A methionine set among alanines and acidic side chains was the most distinctive residue of this largely helical site on quinol monooxygenase. Against the site lay a 94-residue minibinder, which made contact through its second and third helices. All structures here were generated by a model, and every effect on binding was predicted from them rather than measured.

Target sequence: MSDSEYALLARFEANEGKEEALAGFLTDALSMAREEPGMTTWFALRFDESSFGIFDTFPDQAGRQAHLEGEIAAALMADEDDLLDGEPTIEEVDVLAAMHSG

Starting binder sequence: GAEERQRAIDEAWRRLYEEIKGEEAERLVKRRWKKRQKFSARVFKAMKRFLRASGVEDPEEVERLAKERADKVQLVFLRALAAALRRRREEAAQ

This is the structural model for those sequences.
């Protein structure tokens, strides 16, 4: 749908021993994601034991930029030295095709 | 309203200060505060751009709504930081 043409893919590694804490943080962040204006979908991802990500979509760049400065980013920033091994990588993504059942 | 959000922010600061125990905690908070000040300015600017793009034309309404959002983000940050300091202290005591 045209309301999901813009996306972000964030990737990050959990510090050793913080894998489940980070998984829990991402699971709990769903409530903040539900309330965020200008975002149409949000996925918290786990690629393996220590590798995690967030993939989310927006109808325009303004919503995408507002997300980068939102509540989830703020919550992670407060504890990122403890939770993360290194800096997150964040990629702006053009969505070539999308479908939502419903 | 704005007054209720400011009271919540003031309380969040008080609770954060209660968690600052020792020089390591003080340095951590100082680093995060510097990062937070830059982050707060970015939130305010980003939200104003978002509101204008969404069709909010009244400049005073843009400022008010952007401030409301920035306050909510600041509150999340302060509470998360206080909780993180508490958890680190509790883990160190185990």
């Amino acid at each position: 749908m045209s309301d999901s043409e813009y996306a972000l893919l964030a990737r990050f590694e959990a510090n050793e021993g913080k894998e489940e804490a980070l998984a829990g943080f991402l699971t709990d962040a769903l409530s903040m994601a539900r309330e965020e204006p200008g975002m149409t979908t949000w996925f918290a991802l786990r690629f393996d034991e220590s590798s995690f990500g967030i993939f989310d979509t927006f109808p325009d760049q303004a919503g995408r930029q507002a997300h980068l400065e939102g509540e989830i980013a703020a919550a992670l920033m407060a504890d990122e030295d403890d939770l993360l091994d290194g800096e997150p990588t964040i990629e702006e993504v053009d969505v070539l095709a999308a479908m939502h059942s419903g | 309203g704005a007054e209720e959000r400011q009271r919540a922010i003031d309380e969040a600061w008080r609770r954060l200060y209660e968690e600052i125990k020792g020089e390591e905690a003080e340095r951590l908070v100082k680093r995060r505060w510097k990062k937070r000040q830059k982050f707060s300015a970015r939130v305010f600017k980003a939200m104003k751009r978002f509101l204008r793009a969404s069709g909010v034309e009244d400049p005073e309404e843009v400022e008010r709504l952007a401030k409301e959002r920035a306050d909510k983000v600041q509150l999340v940050f302060l509470r998360a930081l206080a909780a993180a300091l508490r958890r680190r202290r509790e883990e160190a005591a185990q």

Every substitution was made in the binder, and each mutant was compared with the parent, meaning the best design up to that point.

The first mutant was Ala46→Lys/Phe77→Leu. Ala46, on helix 2, rested against target Gln65 and Glu69, while Phe77, on helix 3, covered target Ala74, Met77 and Ala78. The mutant ranked lower and could not be placed reliably on the target. Leucine may have covered the nonpolar patch less fully, or lysine may have crowded its neighbours.

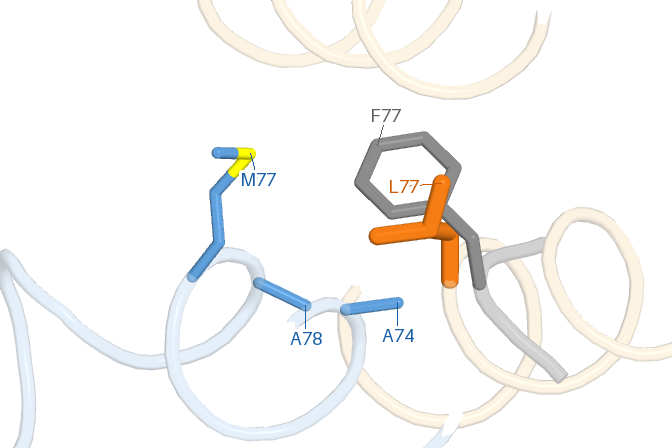
Phe77→Leu beside target Ala74, Met77 and Ala78, with the old side chain gray, the new one orange and target residues blue. Each close-up shows one of several predicted models, with close polar atoms joined by dashes; the text counts only contacts that most of the models share.

Phe39→Pro replaced a helix 2 ring that lay against target Glu69 and Met77. It was predicted to be damaging, and the binder's position became uncertain. Proline lacks a backbone amide hydrogen, so it probably disturbed the helix as well as removing the aromatic surface.

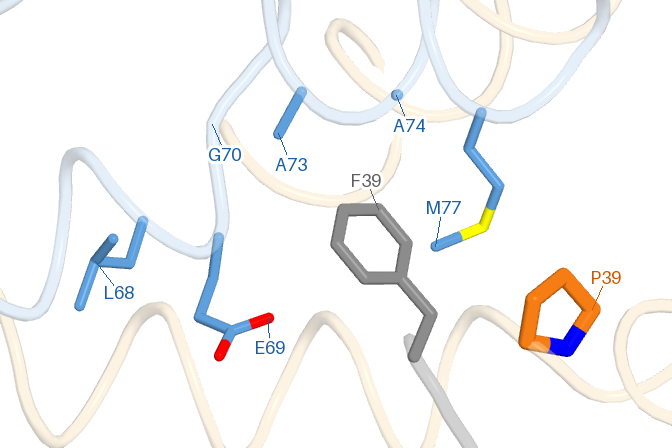
Phe39→Pro, laid onto the parent's pose, near target Glu69, Ala73, Ala74 and Met77.

Arg42→Ile/Ala46→Val altered successive turns of helix 2, where Arg42 formed a salt bridge with target Glu69 and Ala46 touched target Gln65 and Glu69. By the model, this mutant was less likely to bind. No dependable complex emerged, but both new side chains branch next to the backbone, which may have weakened the helix.

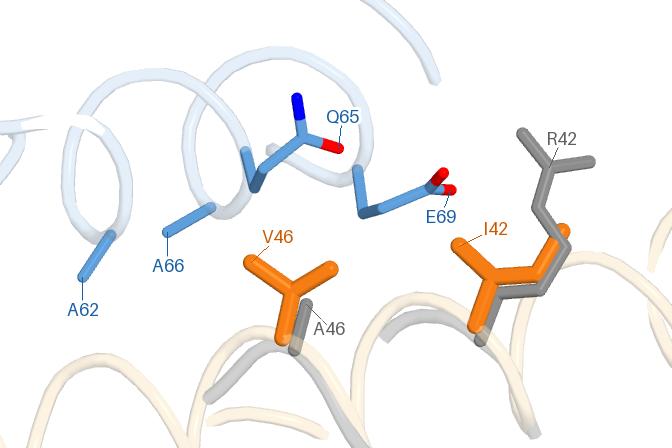
Arg42→Ile/Ala46→Val, laid onto the parent's pose, near target Gln65, Ala66 and Glu69.

In Glu23→Asp/Arg42→Gly, also on helix 2, Glu23 had no lasting target contact, whereas Arg42 paired with target Glu69. The pair ranked below the parent, with no clear binding geometry. Glycine's flexibility was a possible cause, though aspartate also suits helices less well than glutamate.

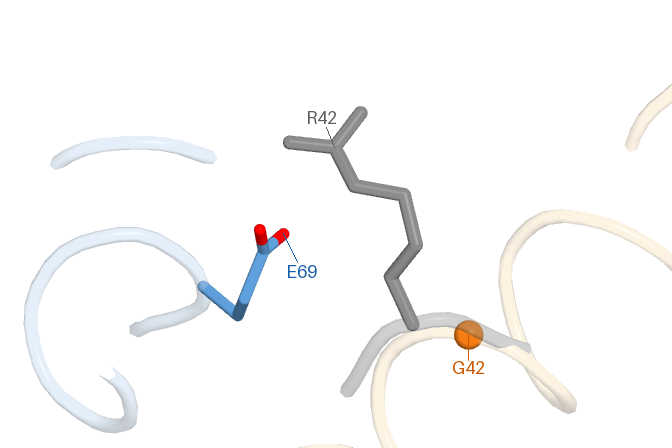
Arg42→Gly, laid onto the parent's pose, opposite target Glu69.

Arg31→Glu/Val76→Ile changed a helix 2 arginine that grazed target Asp81 and a helix 3 valine seated against target Glu71 and Ala75. The combination was predicted to be damaging, and its contacts could not be assigned. Either repulsion between acids or extra bulk in a snug space could have been responsible.

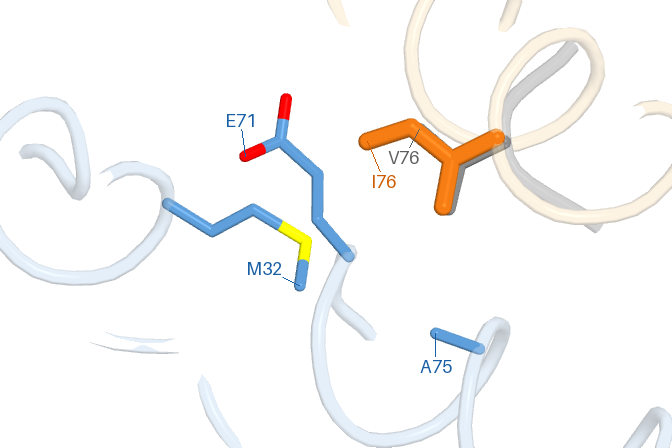
Val76→Ile beside target Met32, Glu71 and Ala75.

Arg69→Lys/Phe77→Met involved helix 3, where Arg69 formed a salt bridge with target Glu71 and Phe77 lay over target Ala74, Met77 and Ala78. This mutant ranked lower and lacked a trustworthy placement. Charge and hydrophobic character were conserved, suggesting that shape or reach mattered at one or both positions.

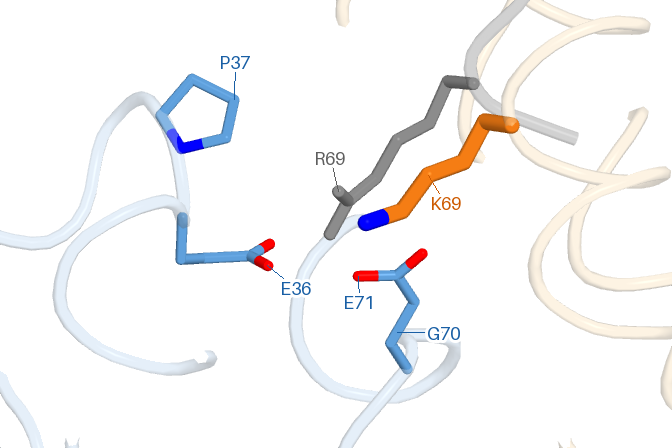
Arg69→Lys near target Glu36, Pro37, Gly70 and Glu71.

Ser54→Arg lengthened a helix 2 residue that had no regular contact with the target. It was predicted to be advantageous, and the mutant became the parent. Arg54 formed a salt bridge with target Asp60, probably because its long, positive side chain could reach a loop that serine could not.

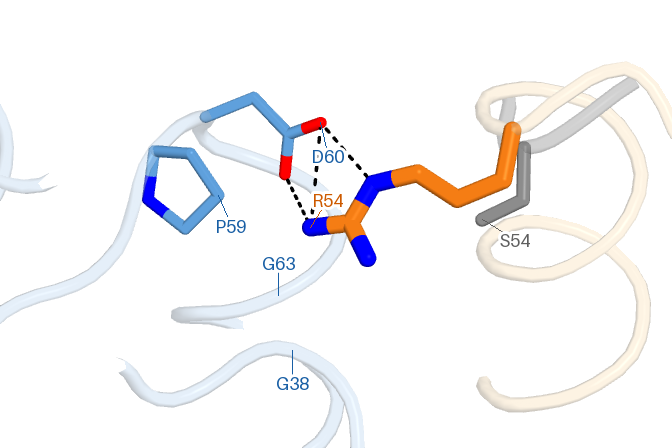
Ser54→Arg near target Gly38, Pro59, Asp60 and Gly63.

Ala46→His enlarged a residue that, in this parent, only brushed target Ala66. The mutant ranked lower. His46 pressed against target Gln65 and Glu69, and binder Arg32 gained a hydrogen bond to the backbone of target Ala78, but binder Arg69 lost a salt bridge with target Glu36. Accommodating the ring may have shifted the binder unfavourably.

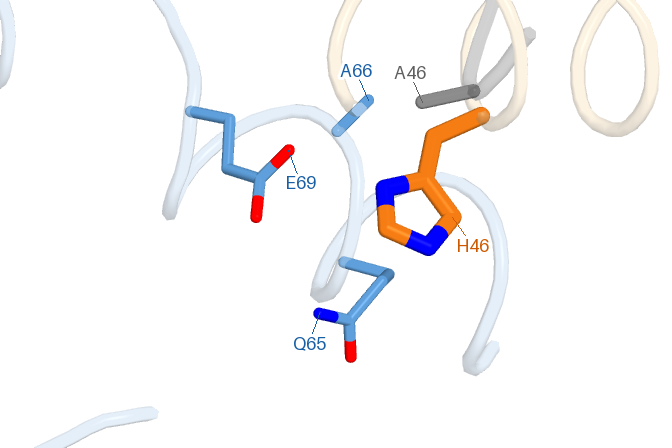
Ala46→His beside target Gln65, Ala66 and Glu69.

Arg42→Trp replaced the arginine that lay along target Glu69 and paired with its charge. The model made this mutant far less likely to bind and gave it no reliable position. The broad, rigid indole may not have fitted where a flexible chain had.

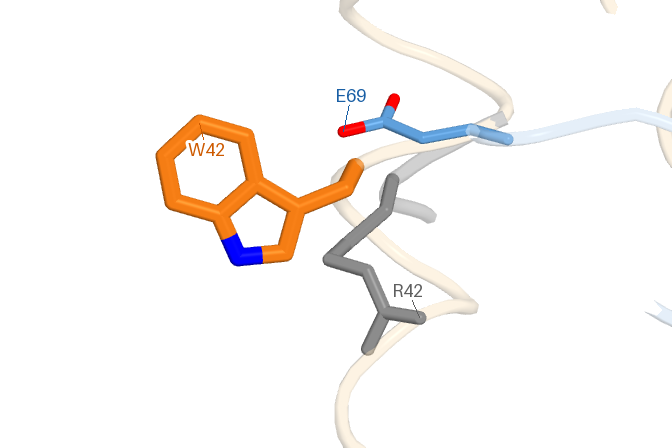
Arg42→Trp opposite target Glu69.

Arg36→Thr/Ala53→Val changed helix 2, where Arg36 leaned on target Met77 and Ala53 just reached target Ala62. The pair ranked lower. Val53 settled against Ala62 and binder Lys72 gained salt bridges with target Glu35 and Glu71, but Thr36 scarcely met Met77 and binder Ala80 left target Ala75. The lost nonpolar contact may have outweighed the gains.

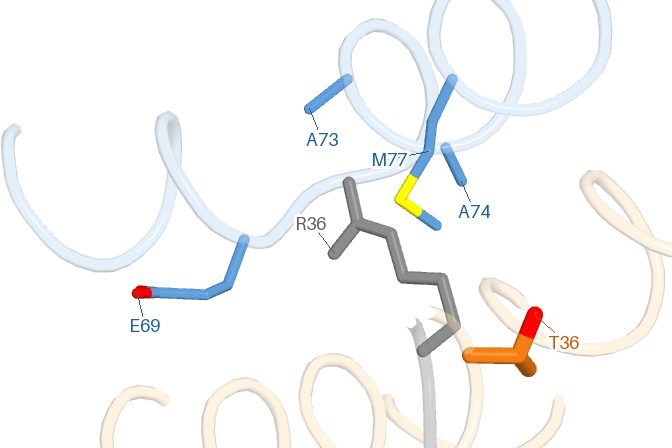
Arg36→Thr near target Glu69, Ala73, Ala74 and Met77.

Next came Arg32→Pro/Val76→Ser. On helix 2, Arg32 hydrogen-bonded to the backbone of target Met77, touched target Ala78 and paired with target Asp81; Val76 contacted target Met32, Glu71 and Ala75. The mutant was predicted to be severely damaging, and its docking was unresolved. Proline could have distorted the helix, while serine offered little to a partly nonpolar patch.

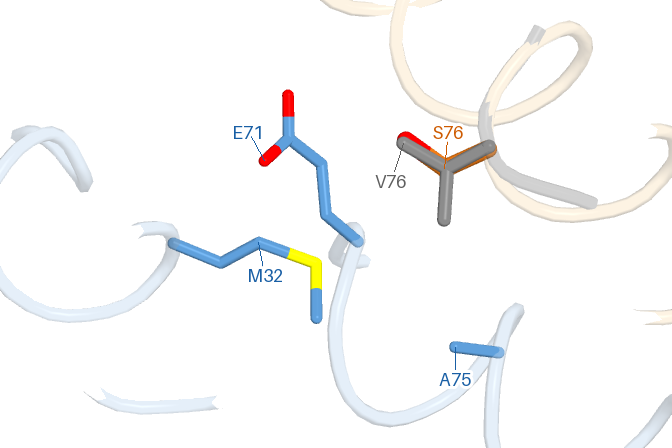
Val76→Ser, laid onto the parent's pose, beside target Met32, Glu71 and Ala75.

Arg87→His altered a helix 3 residue that formed a salt bridge with target Asp79. It ranked far below the parent, and no convincing complex resulted. Histidine, shorter and mostly uncharged at neutral pH, probably could not satisfy this acidic stretch.

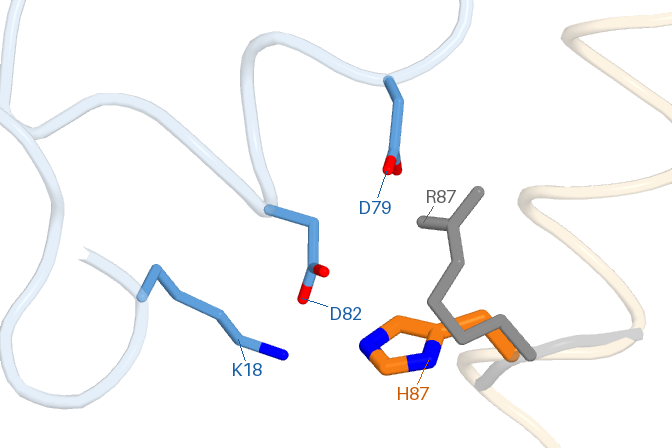
Arg87→His near target Lys18, Asp79 and Asp82.

Arg36→Phe/Val43→Gly replaced helix 2 residues that contacted target Met77 and Glu69, respectively. The mutant ranked far higher and became the parent. Phe36 lay against Met77, while Gly43 hardly reached Glu69. Binder Arg69 traded its salt bridge with target Glu71 for a hydrogen bond to the backbone of target Ala66, and binder Arg32 lost contact with target Ala78. Aromatic rings suit methionine, and glycine may have allowed a closer approach, but neither substitution was tested alone.

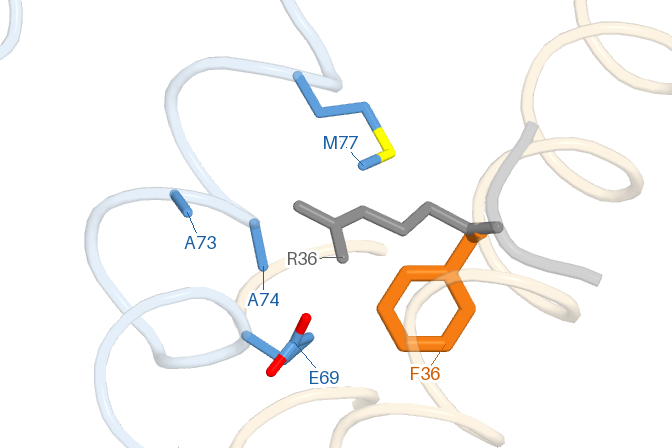
Arg36→Phe near target Glu69, Ala73, Ala74 and Met77.

Lys72→Ala/Glu91→Asp shortened two helix 3 side chains: Lys72 skimmed target Glu71, and Glu91 paired with target Lys18 while lying near the like charge of target Asp82. The pair was predicted to be tolerated, with no clear gain, so the parent stayed. Asp91 kept the salt bridge without that close repulsion, Ala72 remained marginal, and binder Phe50 gained contact with target Ala66. Side-chain length seemed to matter little here.

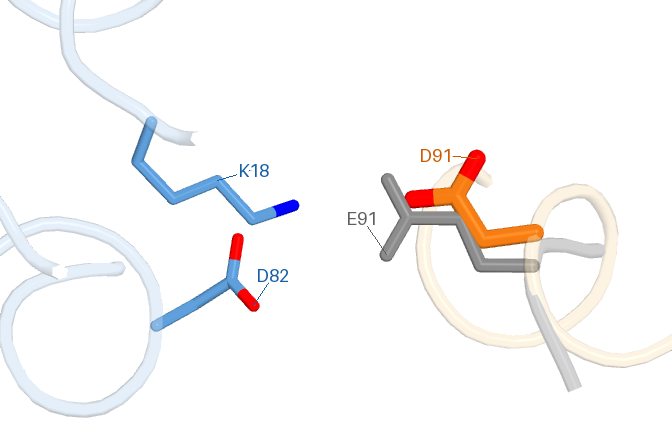
Glu91→Asp near target Lys18 and Asp82.

In Ala46→His/Arg69→Tyr, Ala46 had lightly touched target Gln65, Ala66 and Glu69, and Arg69 had engaged target Glu36 and the Ala66 backbone. The mutant ranked about level and was not kept. His46 contacted Gln65 and Ala66 and hydrogen-bonded to Glu69, while Tyr69 hydrogen-bonded to Glu36 and rested on target Pro37. These contacts may have balanced the loss of arginine's charge.

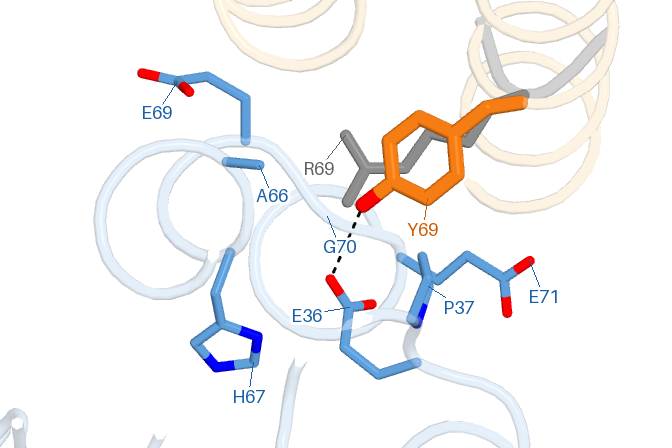
Arg69→Tyr among target Glu36, Pro37, Ala66 and Glu71.

Lys35→Val/Phe50→Tyr changed helix 2, where Lys35 touched target Met77 and paired with target Glu80, and Phe50 covered target Pro37, Gly38, Ala62 and Gly63. By the model, binding was about as likely as before, and the parent remained. Val35 kept only the methionine contact, while Tyr50 preserved the ring's contacts and hydrogen-bonded to the Gly38 backbone, perhaps offsetting the missing salt bridge.

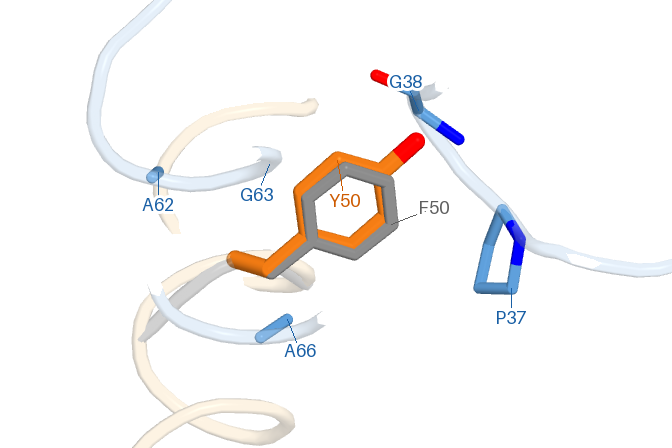
Phe50→Tyr beside target Pro37, Gly38, Ala62 and Gly63.

Arg42→Leu replaced the side chain that still lay along target Glu69 and formed a salt bridge with it. The substitution was predicted to be tolerated but was not carried forward. Leucine kept the packing, suggesting that in this parent a helix-friendly residue of moderate size sufficed without a charge.

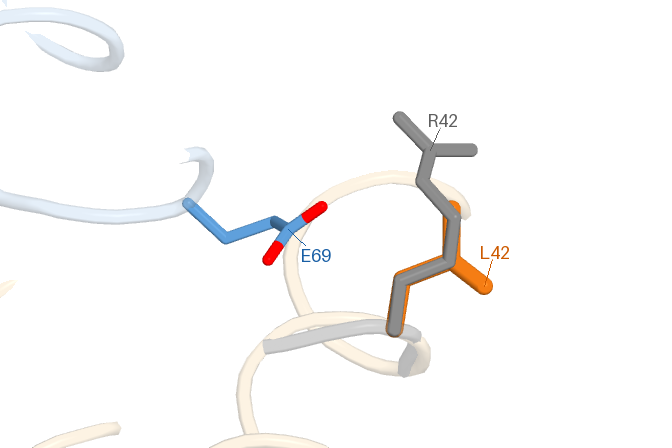
Arg42→Leu opposite target Glu69.

Arg32→Lys/Ala46→His changed the arginine that engaged target Asp81 and the Met77 backbone, along with the alanine that grazed target Gln65, Ala66 and Glu69. This mutant ranked higher and became the parent. Lys32 kept those interactions and touched target Ala78, while His46 met Gln65 and hydrogen-bonded to Glu69. Binder Arg88 also gained a salt bridge with target Asp81 and contact with target Asp82. Since His46 alone had ranked lower in an earlier parent, its effect may have depended on its surroundings, or Lys32 may have supplied the gain.

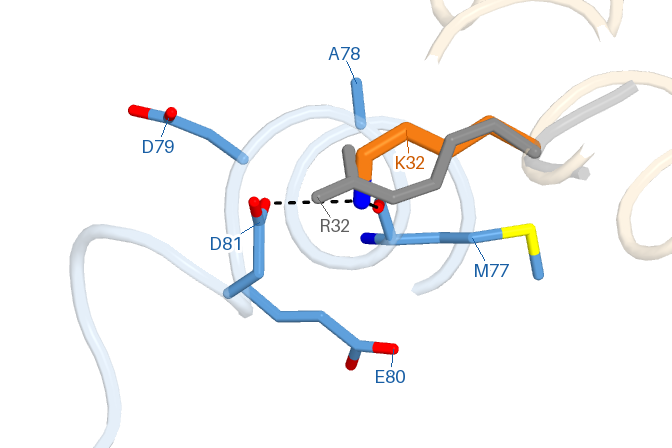
Arg32→Lys near target Met77, Ala78 and Asp81.

Phe50→Arg replaced the ring lying over target Pro37, Gly38, Ala62 and Gly63. The ranking was essentially unchanged, and the parent was retained. Arg50 contacted only Ala62, binder Arg42 parted from target Glu69, and binder His46 left target Gln65. The contacts did not explain why these losses cost so little.

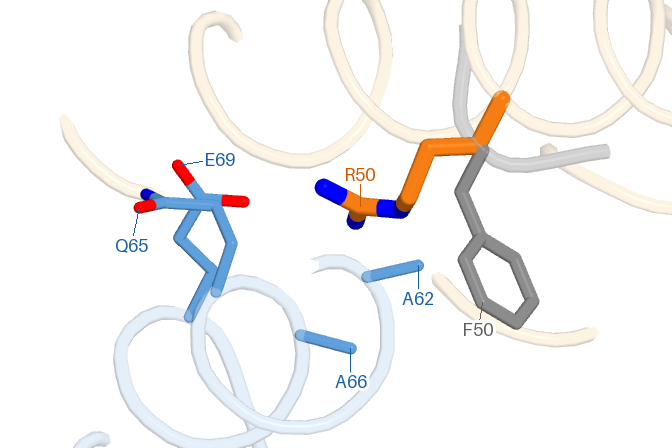
Phe50→Arg, with the parent laid onto the mutant's pose, near target Ala62, Gln65, Ala66 and Glu69.

The best design overall carried Arg32→Lys/Arg36→Phe/Val43→Gly/Ala46→His/Ser54→Arg. It ranked far higher than the start, and its interface was predicted with confidence.

Final binder sequence: GAEERQRAIDEAWRRLYEEIKGEEAERLVKRKWKKFQKFSARGFKHMKRFLRARGVEDPEEVERLAKERADKVQLVFLRALAAALRRRREEAAQ

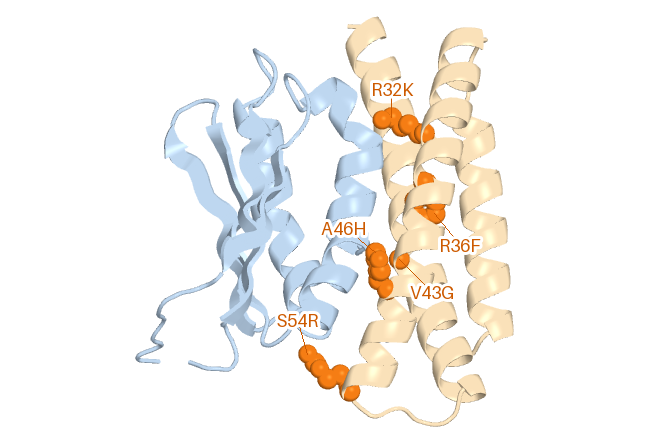
The whole final complex, with the target pale blue, the binder pale orange and side chains that differ from the start as orange spheres.

The predictions favoured a nonpolar centre bordered by positive charge. Binder Phe36, Phe39 and Phe77 surrounded target Met77, while the smaller Val73, Val76 and Ala80 fitted against target Gly70, Glu71 and Ala75. Long basic side chains reached the target's acids: Lys32 to Asp81, Arg54 to Asp60, and Arg87 and Arg88 to Asp79 and its neighbours. Single substitutions supported arginine most directly at binder positions 54 and 87. Facing target Glu69, the preferred arrangement had arginine or leucine at 42, glycine at 43 in combination with Phe36, and histidine at 46 in combination with Lys32. Binder positions 35, 50, 69, 72 and 91 allowed some variation in the later parents.

The predictions argued against proline within helix 2, tryptophan at 42 and histidine at 87. Less certainly, because the substitutions came in pairs, they also disfavoured replacing Val76, placing an acid near target Asp81 and reducing the cover over target Met77.